How does a binder grip a surface that mixes oily side chains with charged and polar groups? Burying the oily parts is generally favorable, but every polar group stripped of water needs a new partner. That is the problem posed by this site on a polymerase nucleotidyl transferase domain-containing protein from unclassified Planctomycetota.

The target sequence, possibly a single domain: MPVRSTGSADMQMSAEEHDALSRVAQALRDRFGAKEVILYGSAARGQLDEESDIDLLVVLPRMDWEIQKQIIGVCFEAQLVCGRVFSATCFTTQEMASSPLRSSPLVLAARREGQDL

The starting binder, a nanobody: QVQLVESGGSLVQPGGSLRLSCAASGRTDSINAMGWFRQAPGKEREFVAAILWMIGRTNYADSAKGRFTLSRDNTKNTVYLQMNSLKPDDTAVYYCAATTHVTTYLYEELVKYWGQGTQVTVSS

Predicted structure:
Amino acid sequence: MPVRSTGSADMQMSAEEHDALSRVAQALRDRFGAKEVILYGSAARGQLDEESDIDLLVVLPRMDWEIQKQIIGVCFEAQLVCGRVFSATCFTTQEMASSPLRSSPLVLAARREGQDL
Amino acid sequence: QVQLVESGGSLVQPGGSLRLSCAASGRTDSINAMGWFRQAPGKEREFVAAILWMIGRTNYADSAKGRFTLSRDNTKNTVYLQMNSLKPDDTAVYYCAATTHVTTYLYEELVKYWGQGTQVTVSS
């Protein structure tokens, strides 16, 4: 894949992985109403290696058991296509508005280093 | 709404083996991941191993890889930690932990239910 920039993140992901990530992010927004889909961790830092997951923090308006199953399914399908594990951690908009979890180390790190897709 | 009960902690000699179990009861259908943390005297609690409930994938801390095996009994909402080749550095209180959040890694900040702990002591 020809790359016009020297950005580390572009150089670290294969074309197949990037396409799968785009499809996962689109599905999260279109099917589940996700308000944020944040890529973080080693992929966002341009430090992805063979054993690293693609880490996503997802904020969506509601969560129930059926939505959980479907999100896990979306991530699993992406893994089947590109061979890379997609690691999603999900929060609701209510949790981000009023829960102490909004200030947790995980959320703060994702917001500091992450890329909203 | 979920209670976690650990068992199996004991005194063992270096090089020995021990199997811990953690039984979950109550509203266990909300559990998305379950696993173990440990806390040695004077140290912060640290992740040991976890299993993702829906897909059965396990994750291990580097200190546990190759020596510890996490498994589950699907019919009993129970996880087991088989600990082999035990070293004095493994001496700690081992805590069962569970989360209801969708996640692929059991972050300590997402743990919603903790067990009371079971003591493992590795000494001659």
């Amino acid at each position: 894949m020809p790359v016009r920039s020297t950005g580390s993140a572009d150089m670290q992901m294969s074309a197949e992985e990037h396409d799968a990530l785009s499809r996962v992010a689109q599905a999260l927004r279109d099917r589940f109403g996700a308000k944020e889909v944040i890529l973080y961790g080693s992929a966002a830092r341009g430090q992805l290696d063979e054993e690293s997951d693609i880490d996503l923090l997802v904020v969506l308006p509601r969560m129930d058991w059926e939505i959980q199953k479907q999100i896990i399914g979306v991530c699993f399908e992406a893994q089947l296509v590109c061979g890379r594990v997609f690691s999603a951690t999900c929060f609701t908009t209510q949790e981000m508005a009023s829960s102490p979890l909004r200030s947790s180390p995980l959320v703060l790190a994702a917001r500091r280093e992450g890329q909203d897709l | 709404q979920v209670q976690l009960v650990e068992s199996g902690g004991s005194l063992v000699q270096p090089g020995g083996s021990l199997r811990l179990s953690c039984a979950a009861s109550g509203r266990t259908d909300s559990i998305n991941a379950m696993g173990w943390f440990r806390q040695a005297p004077g140290k912060e609690r640290e992740f040991v191993a976890a299993i993702l409930w829906m897909i059965g994938r396990t994750n291990y801390a580097d200190s546990a890889k190759g020596r510890f095996t996490l498994s589950r009994d699907n019919t009993k909402n129970t996880v087991y930690l088989q600990m082999n080749s035990l070293k004095p550095d493994d001496t700690a209180v081992y805590y069962c932990a569970a989360t209801t959040h969708v996640t692929t890694y059991l972050y300590e900040e997402l743990v919603k239910y903790w067990g009371q702990g079971t003591q493992v002591t590795v000494s001659s």

All structures and binding effects here are computed from modelled interfaces, not measured. Residues are numbered sequentially along each chain, not by an antibody scheme. Each trial alters the best design so far, called the template. The starting template has no reliable placement on the target.

What does T103S do in the binder's CDR3 loop? The threonine has no contacts we can assign yet.

Result: The swap is predicted to be harmless but no help. The binder remains unplaced, and the template stays.

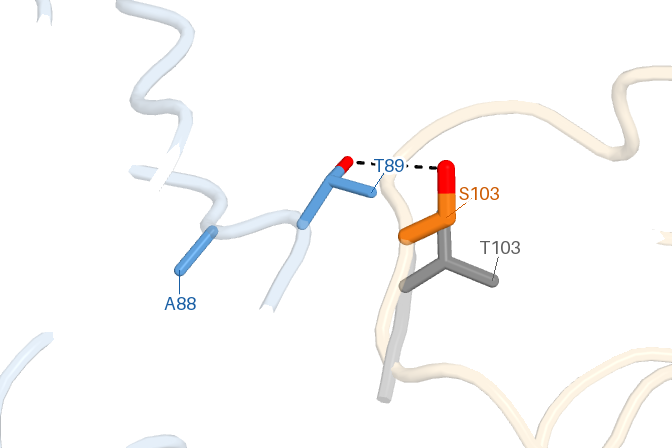
T103S near target A88 and T89, with the old side chain gray, the new one orange and target residues blue. Throughout, dashed lines are the polar contacts of just the one model drawn; the discussion ignores those that don't recur across predictions.

How about Y107R, also in CDR3? The tyrosine's partners are unknown at this stage.

Result: It is predicted to weaken binding. Neither version settles on the target, so contacts cannot say why.

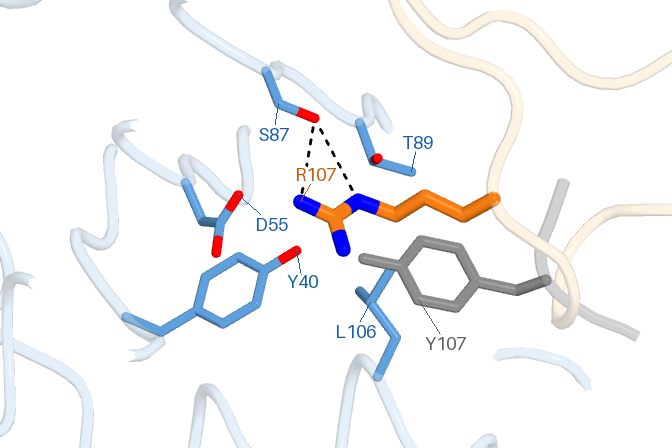
Y107R with target Y40, D55, S87, T89 and L106.

What happens with T100Q/H101I, which replaces two CDR3 neighbors with no defined contacts?

Result: The pair is predicted to be harmful and is dropped. The binder is still unplaced, and the two effects cannot be separated.

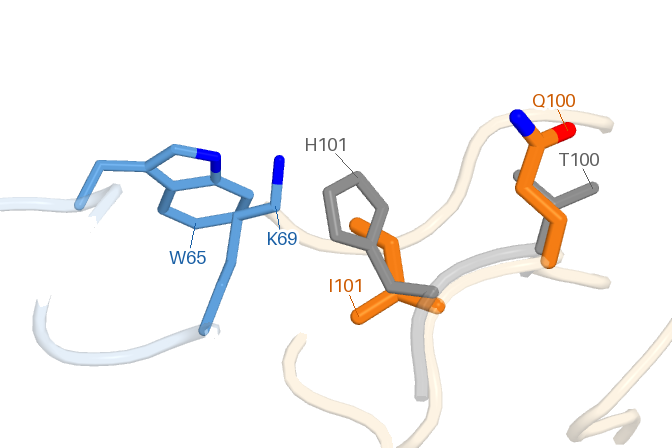
T100Q/H101I with target W65 and K69, the old binder overlaid on the new pose.

What comes of E109L, trading a CDR3 glutamate with no known partner for an oily leucine?

Result: This swap is predicted to weaken binding, with no dependable structure to explain it.

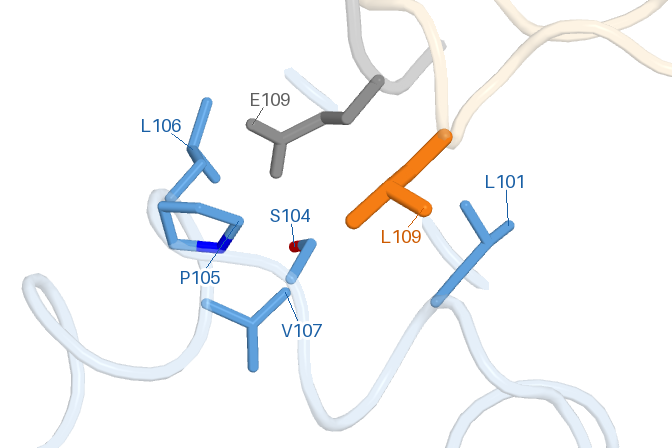
E109L with target L101, S104, P105, L106 and V107.

And V102F? This CDR3 valine likewise has no assignable contacts.

Result: The swap is predicted to strengthen binding and enters the template. The binder now has a credible pose. Its F102 rests against target M63, Q68, I71, I72 and C90, and forms a backbone-to-backbone hydrogen bond with C90. The larger ring probably fills a mostly hydrophobic patch that valine cannot span.

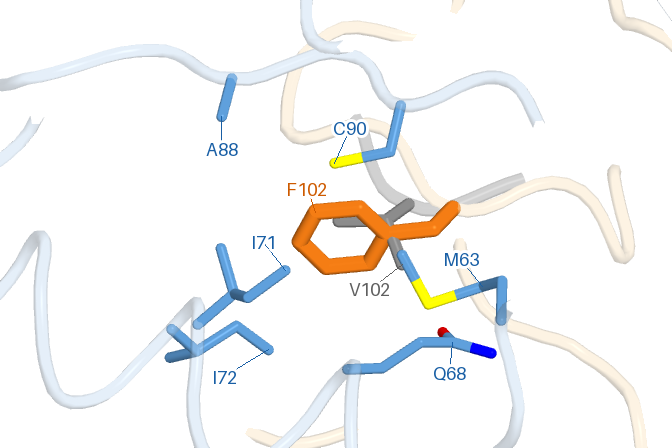
V102F with target M63, Q68, I71, I72, A88 and C90.

What does Y107I change? Binder Y107 now hydrogen-bonds to target Y40 and leans on target L106.

Result: The swap is predicted to be very harmful, and the pose becomes uncertain. Isoleucine has neither ring nor hydroxyl. Since arginine also fared poorly, the position may need tyrosine's combination of the two.

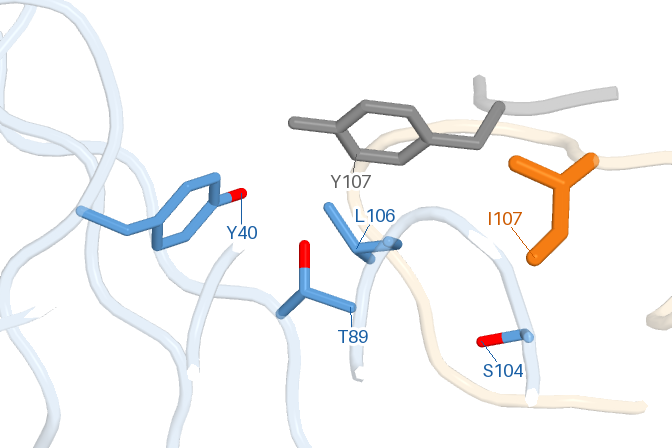
Y107I with target Y40, T89, S104 and L106.

How does T104I fare? In CDR3, T104 touches and hydrogen-bonds to target S87. Both its side chain and its backbone also bond to the backbone of target A88.

Result: It is predicted to weaken binding sharply, leaving no reliable pose. Isoleucine gives up the hydroxyl's bonds, apparently without gaining enough in return.

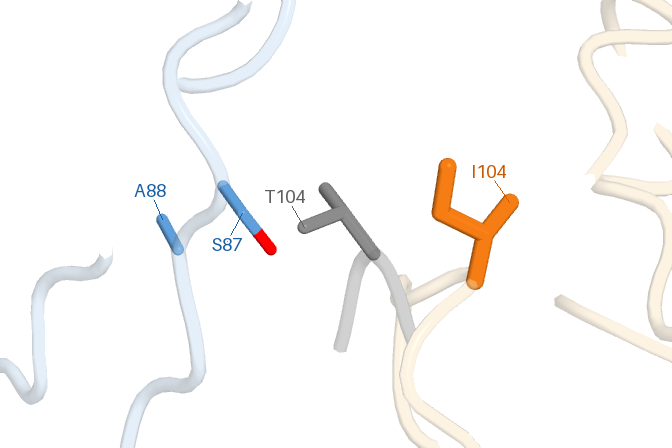
T104I overlaid on the earlier pose, with target S87 and A88.

What about reversing a charge with E109R? Binder E109 lies against target S104, P105 and L106 and hydrogen-bonds to the L106 backbone.

Result: The reversal is predicted to be very harmful, and the binder loses its placement. Glutamate likely accepts a bond from a backbone NH, which neither arginine's side chain nor leucine's can do.

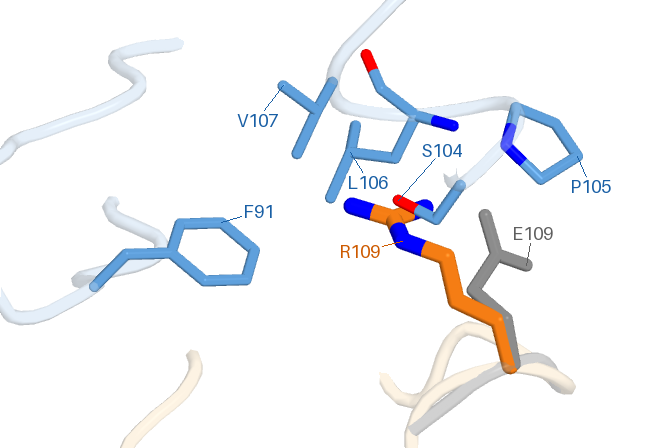
E109R overlaid on the earlier pose, with target F91, S104, P105, L106 and V107.

What follows from T104W, which replaces the threonine bonded to target S87 and A88?

Result: This swap is predicted to strengthen binding greatly and joins the template. W104 contacts target I72, C75, S87 and A88, keeps the backbone pairing with A88, and hydrogen-bonds to the F86 backbone. Unlike isoleucine, tryptophan offers both long hydrophobic reach and a hydrogen-bond donor, which plausibly outweigh the lost hydroxyl. Meanwhile, binder H101 switches its bond from the target's C90 backbone to E95.

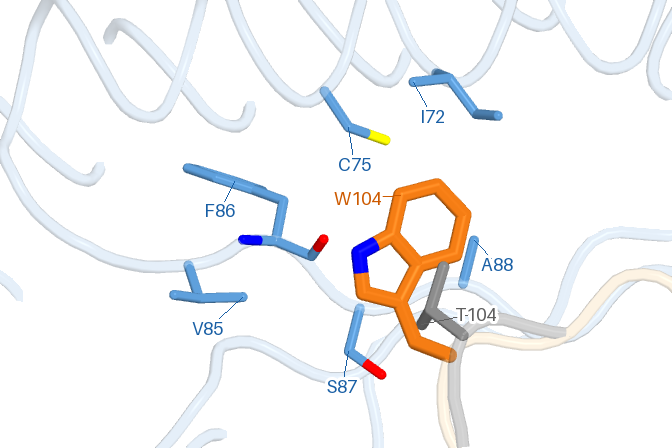
T104W with target I72, C75, V85, F86, S87 and A88.

What is the effect of I55P/L110E? In CDR2, I55 touches target I72, while L110 in CDR3 touches target F91.

Result: Together they are predicted to weaken binding severely, and no clear pose remains. Proline may distort its loop, or glutamate may put a charge against an oily surface. Either could be responsible.

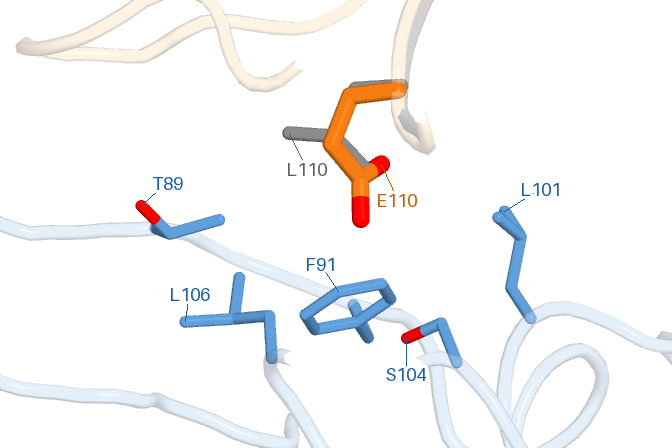
L110E overlaid on the earlier pose, with target T89, F91, L101, S104 and L106.

Where does M54Q/W104Y lead? In CDR2, M54 lies against target W65, Q68, K69 and I72, while binder W104 reaches between the target's I72 and A88.

Result: The combination is predicted to be very harmful, with the placement again in doubt. Glutamine is more polar than methionine, and tyrosine differs from tryptophan in shape and donor position, but neither swap is isolated.

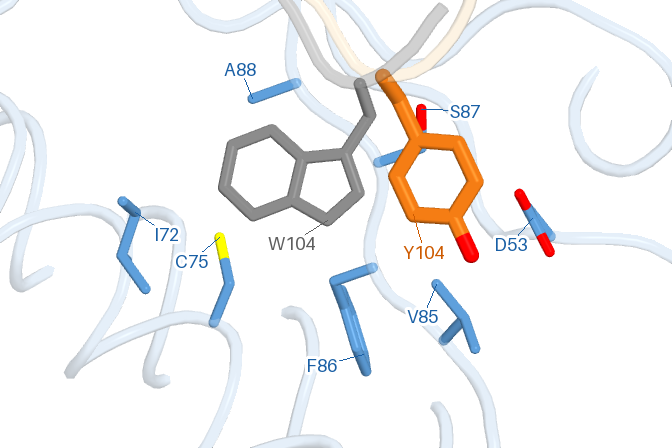
W104Y overlaid on the earlier pose, with target D53, I72, C75, V85, F86, S87 and A88.

What does T103S/Y105K do in CDR3? T103 touches and hydrogen-bonds to target T89, while Y105 has no lasting target contact.

Result: The pair is predicted to be helpful, and both enter the template. S103 keeps the T89 contacts, and K105 forms a salt bridge with target D55. Binder H101 returns from target E95 to the C90 backbone, and binder L110 picks up target L101. The charge pairing is a plausible cause, though T103S was only tested alone in an unplaced binder, so the credit stays shared.

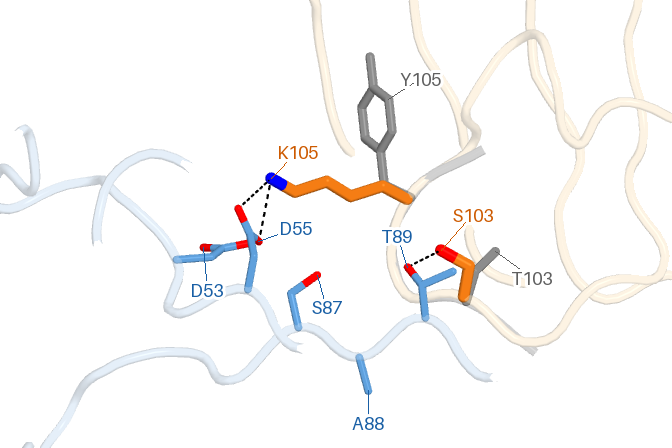
T103S/Y105K with target D53, D55, S87, A88 and T89.

How does S103V turn out, given the serine's hydrogen bond to target T89?

Result: It is predicted to weaken binding greatly. Valine only grazes target A88 and T89, the hydrogen bond disappears, and neighboring contacts shift. Threonine is about valine's size and makes that bond, so the missing hydroxyl is the likely cause.

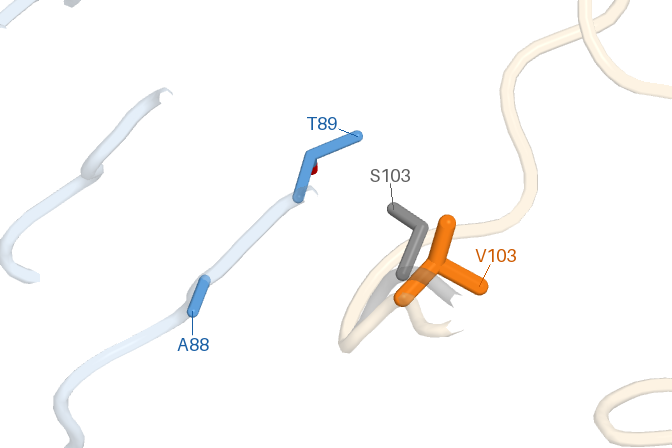
S103V with target A88 and T89.

What about A33L in CDR1, where the alanine makes no consistent contact with the target?

Result: The swap is predicted to be helpful and is carried forward. L33 makes no consistent contact either, so its effect is probably indirect, perhaps through loop packing. Binder N32 gains a hydrogen bond to target Q68. Binder F102 shifts from target I71 and I72 toward D64 and W65, and binder M54 also leaves I72.

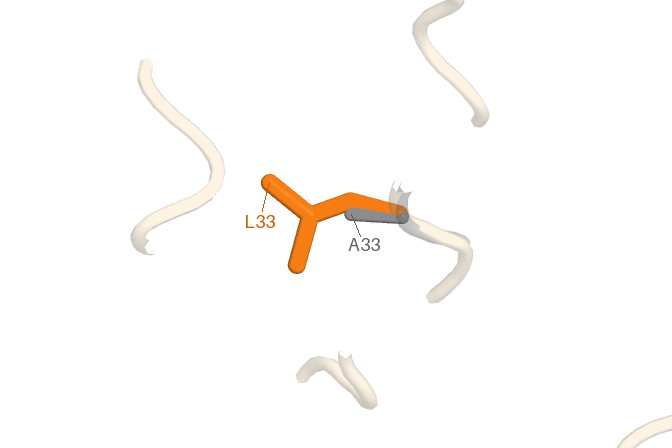
A33L, with no target residue close enough to draw.

What comes of I55L/S103D? Binder I55 contacts target I72, and binder S103 bonds to target T89.

Result: These swaps are predicted to be very harmful, and the pose is no longer dependable. A partly buried aspartate could be costly, though leucine's different branching may also matter.

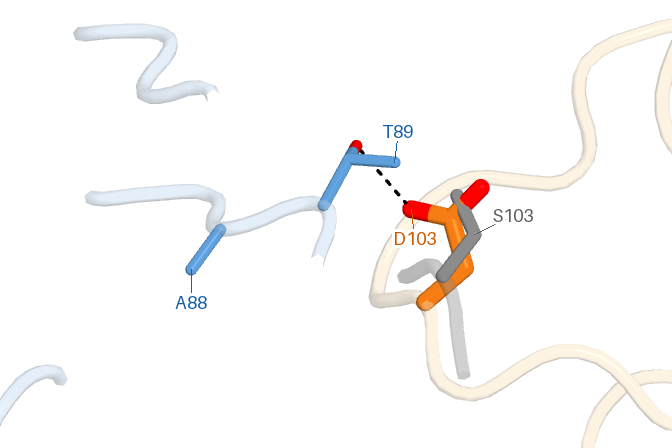
S103D with target A88 and T89.

What does D29T do in CDR1, where the aspartate just brushes target W65?

Result: It is predicted to be harmless, with no clear gain, so the template stays. Threonine brushes W65 just as lightly, suggesting a peripheral position.

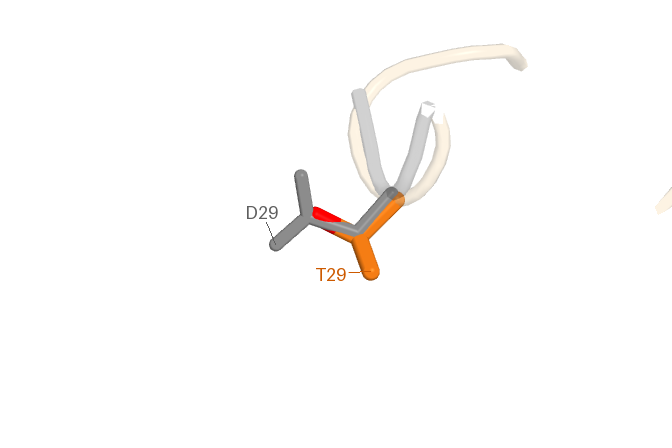
D29T, with no target residue close enough to draw.

The best design carries A33L/V102F/T103S/T104W/Y105K. It has a confidently modelled interface and is predicted to bind far better than the start.

Its sequence: QVQLVESGGSLVQPGGSLRLSCAASGRTDSINLMGWFRQAPGKEREFVAAILWMIGRTNYADSAKGRFTLSRDNTKNTVYLQMNSLKPDDTAVYYCAATTHFSWKLYEELVKYWGQGTQVTVSS

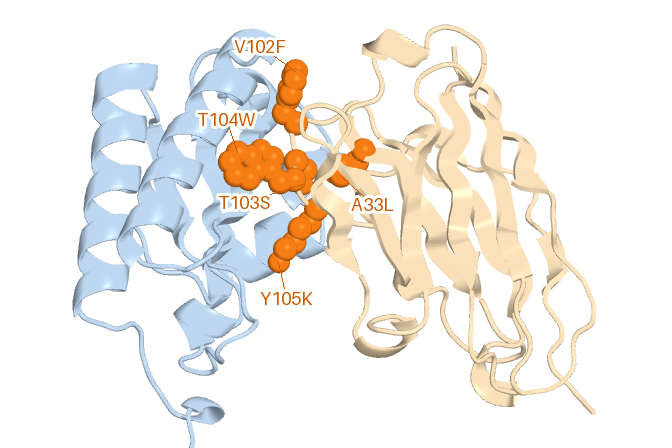
The final complex, target pale blue and binder pale orange, with side chains that differ from the start as orange spheres.

What does this target want? The predictions favor a CDR3 that pairs its backbone with the target strand at A88 and C90. Binder positions 102 and 104 favor large aromatics: phenylalanine against target M63, W65 and Q68, and tryptophan against I71, I72 and C75. Between them, position 103 favors a small hydroxyl for target T89. Lysine at binder 105 suits the target's D53 and D55, tyrosine at 107 its Y40, and glutamate at 109 its L106 backbone.

Hydrophobic residues at binder 54, 55 and 110 look worth keeping, though they were only changed in pairs. Above all, the predictions argue against replacing the hydrogen-bonding residues at binder 103, 104, 107 and 109 with purely aliphatic ones, or placing arginine at 107 or 109.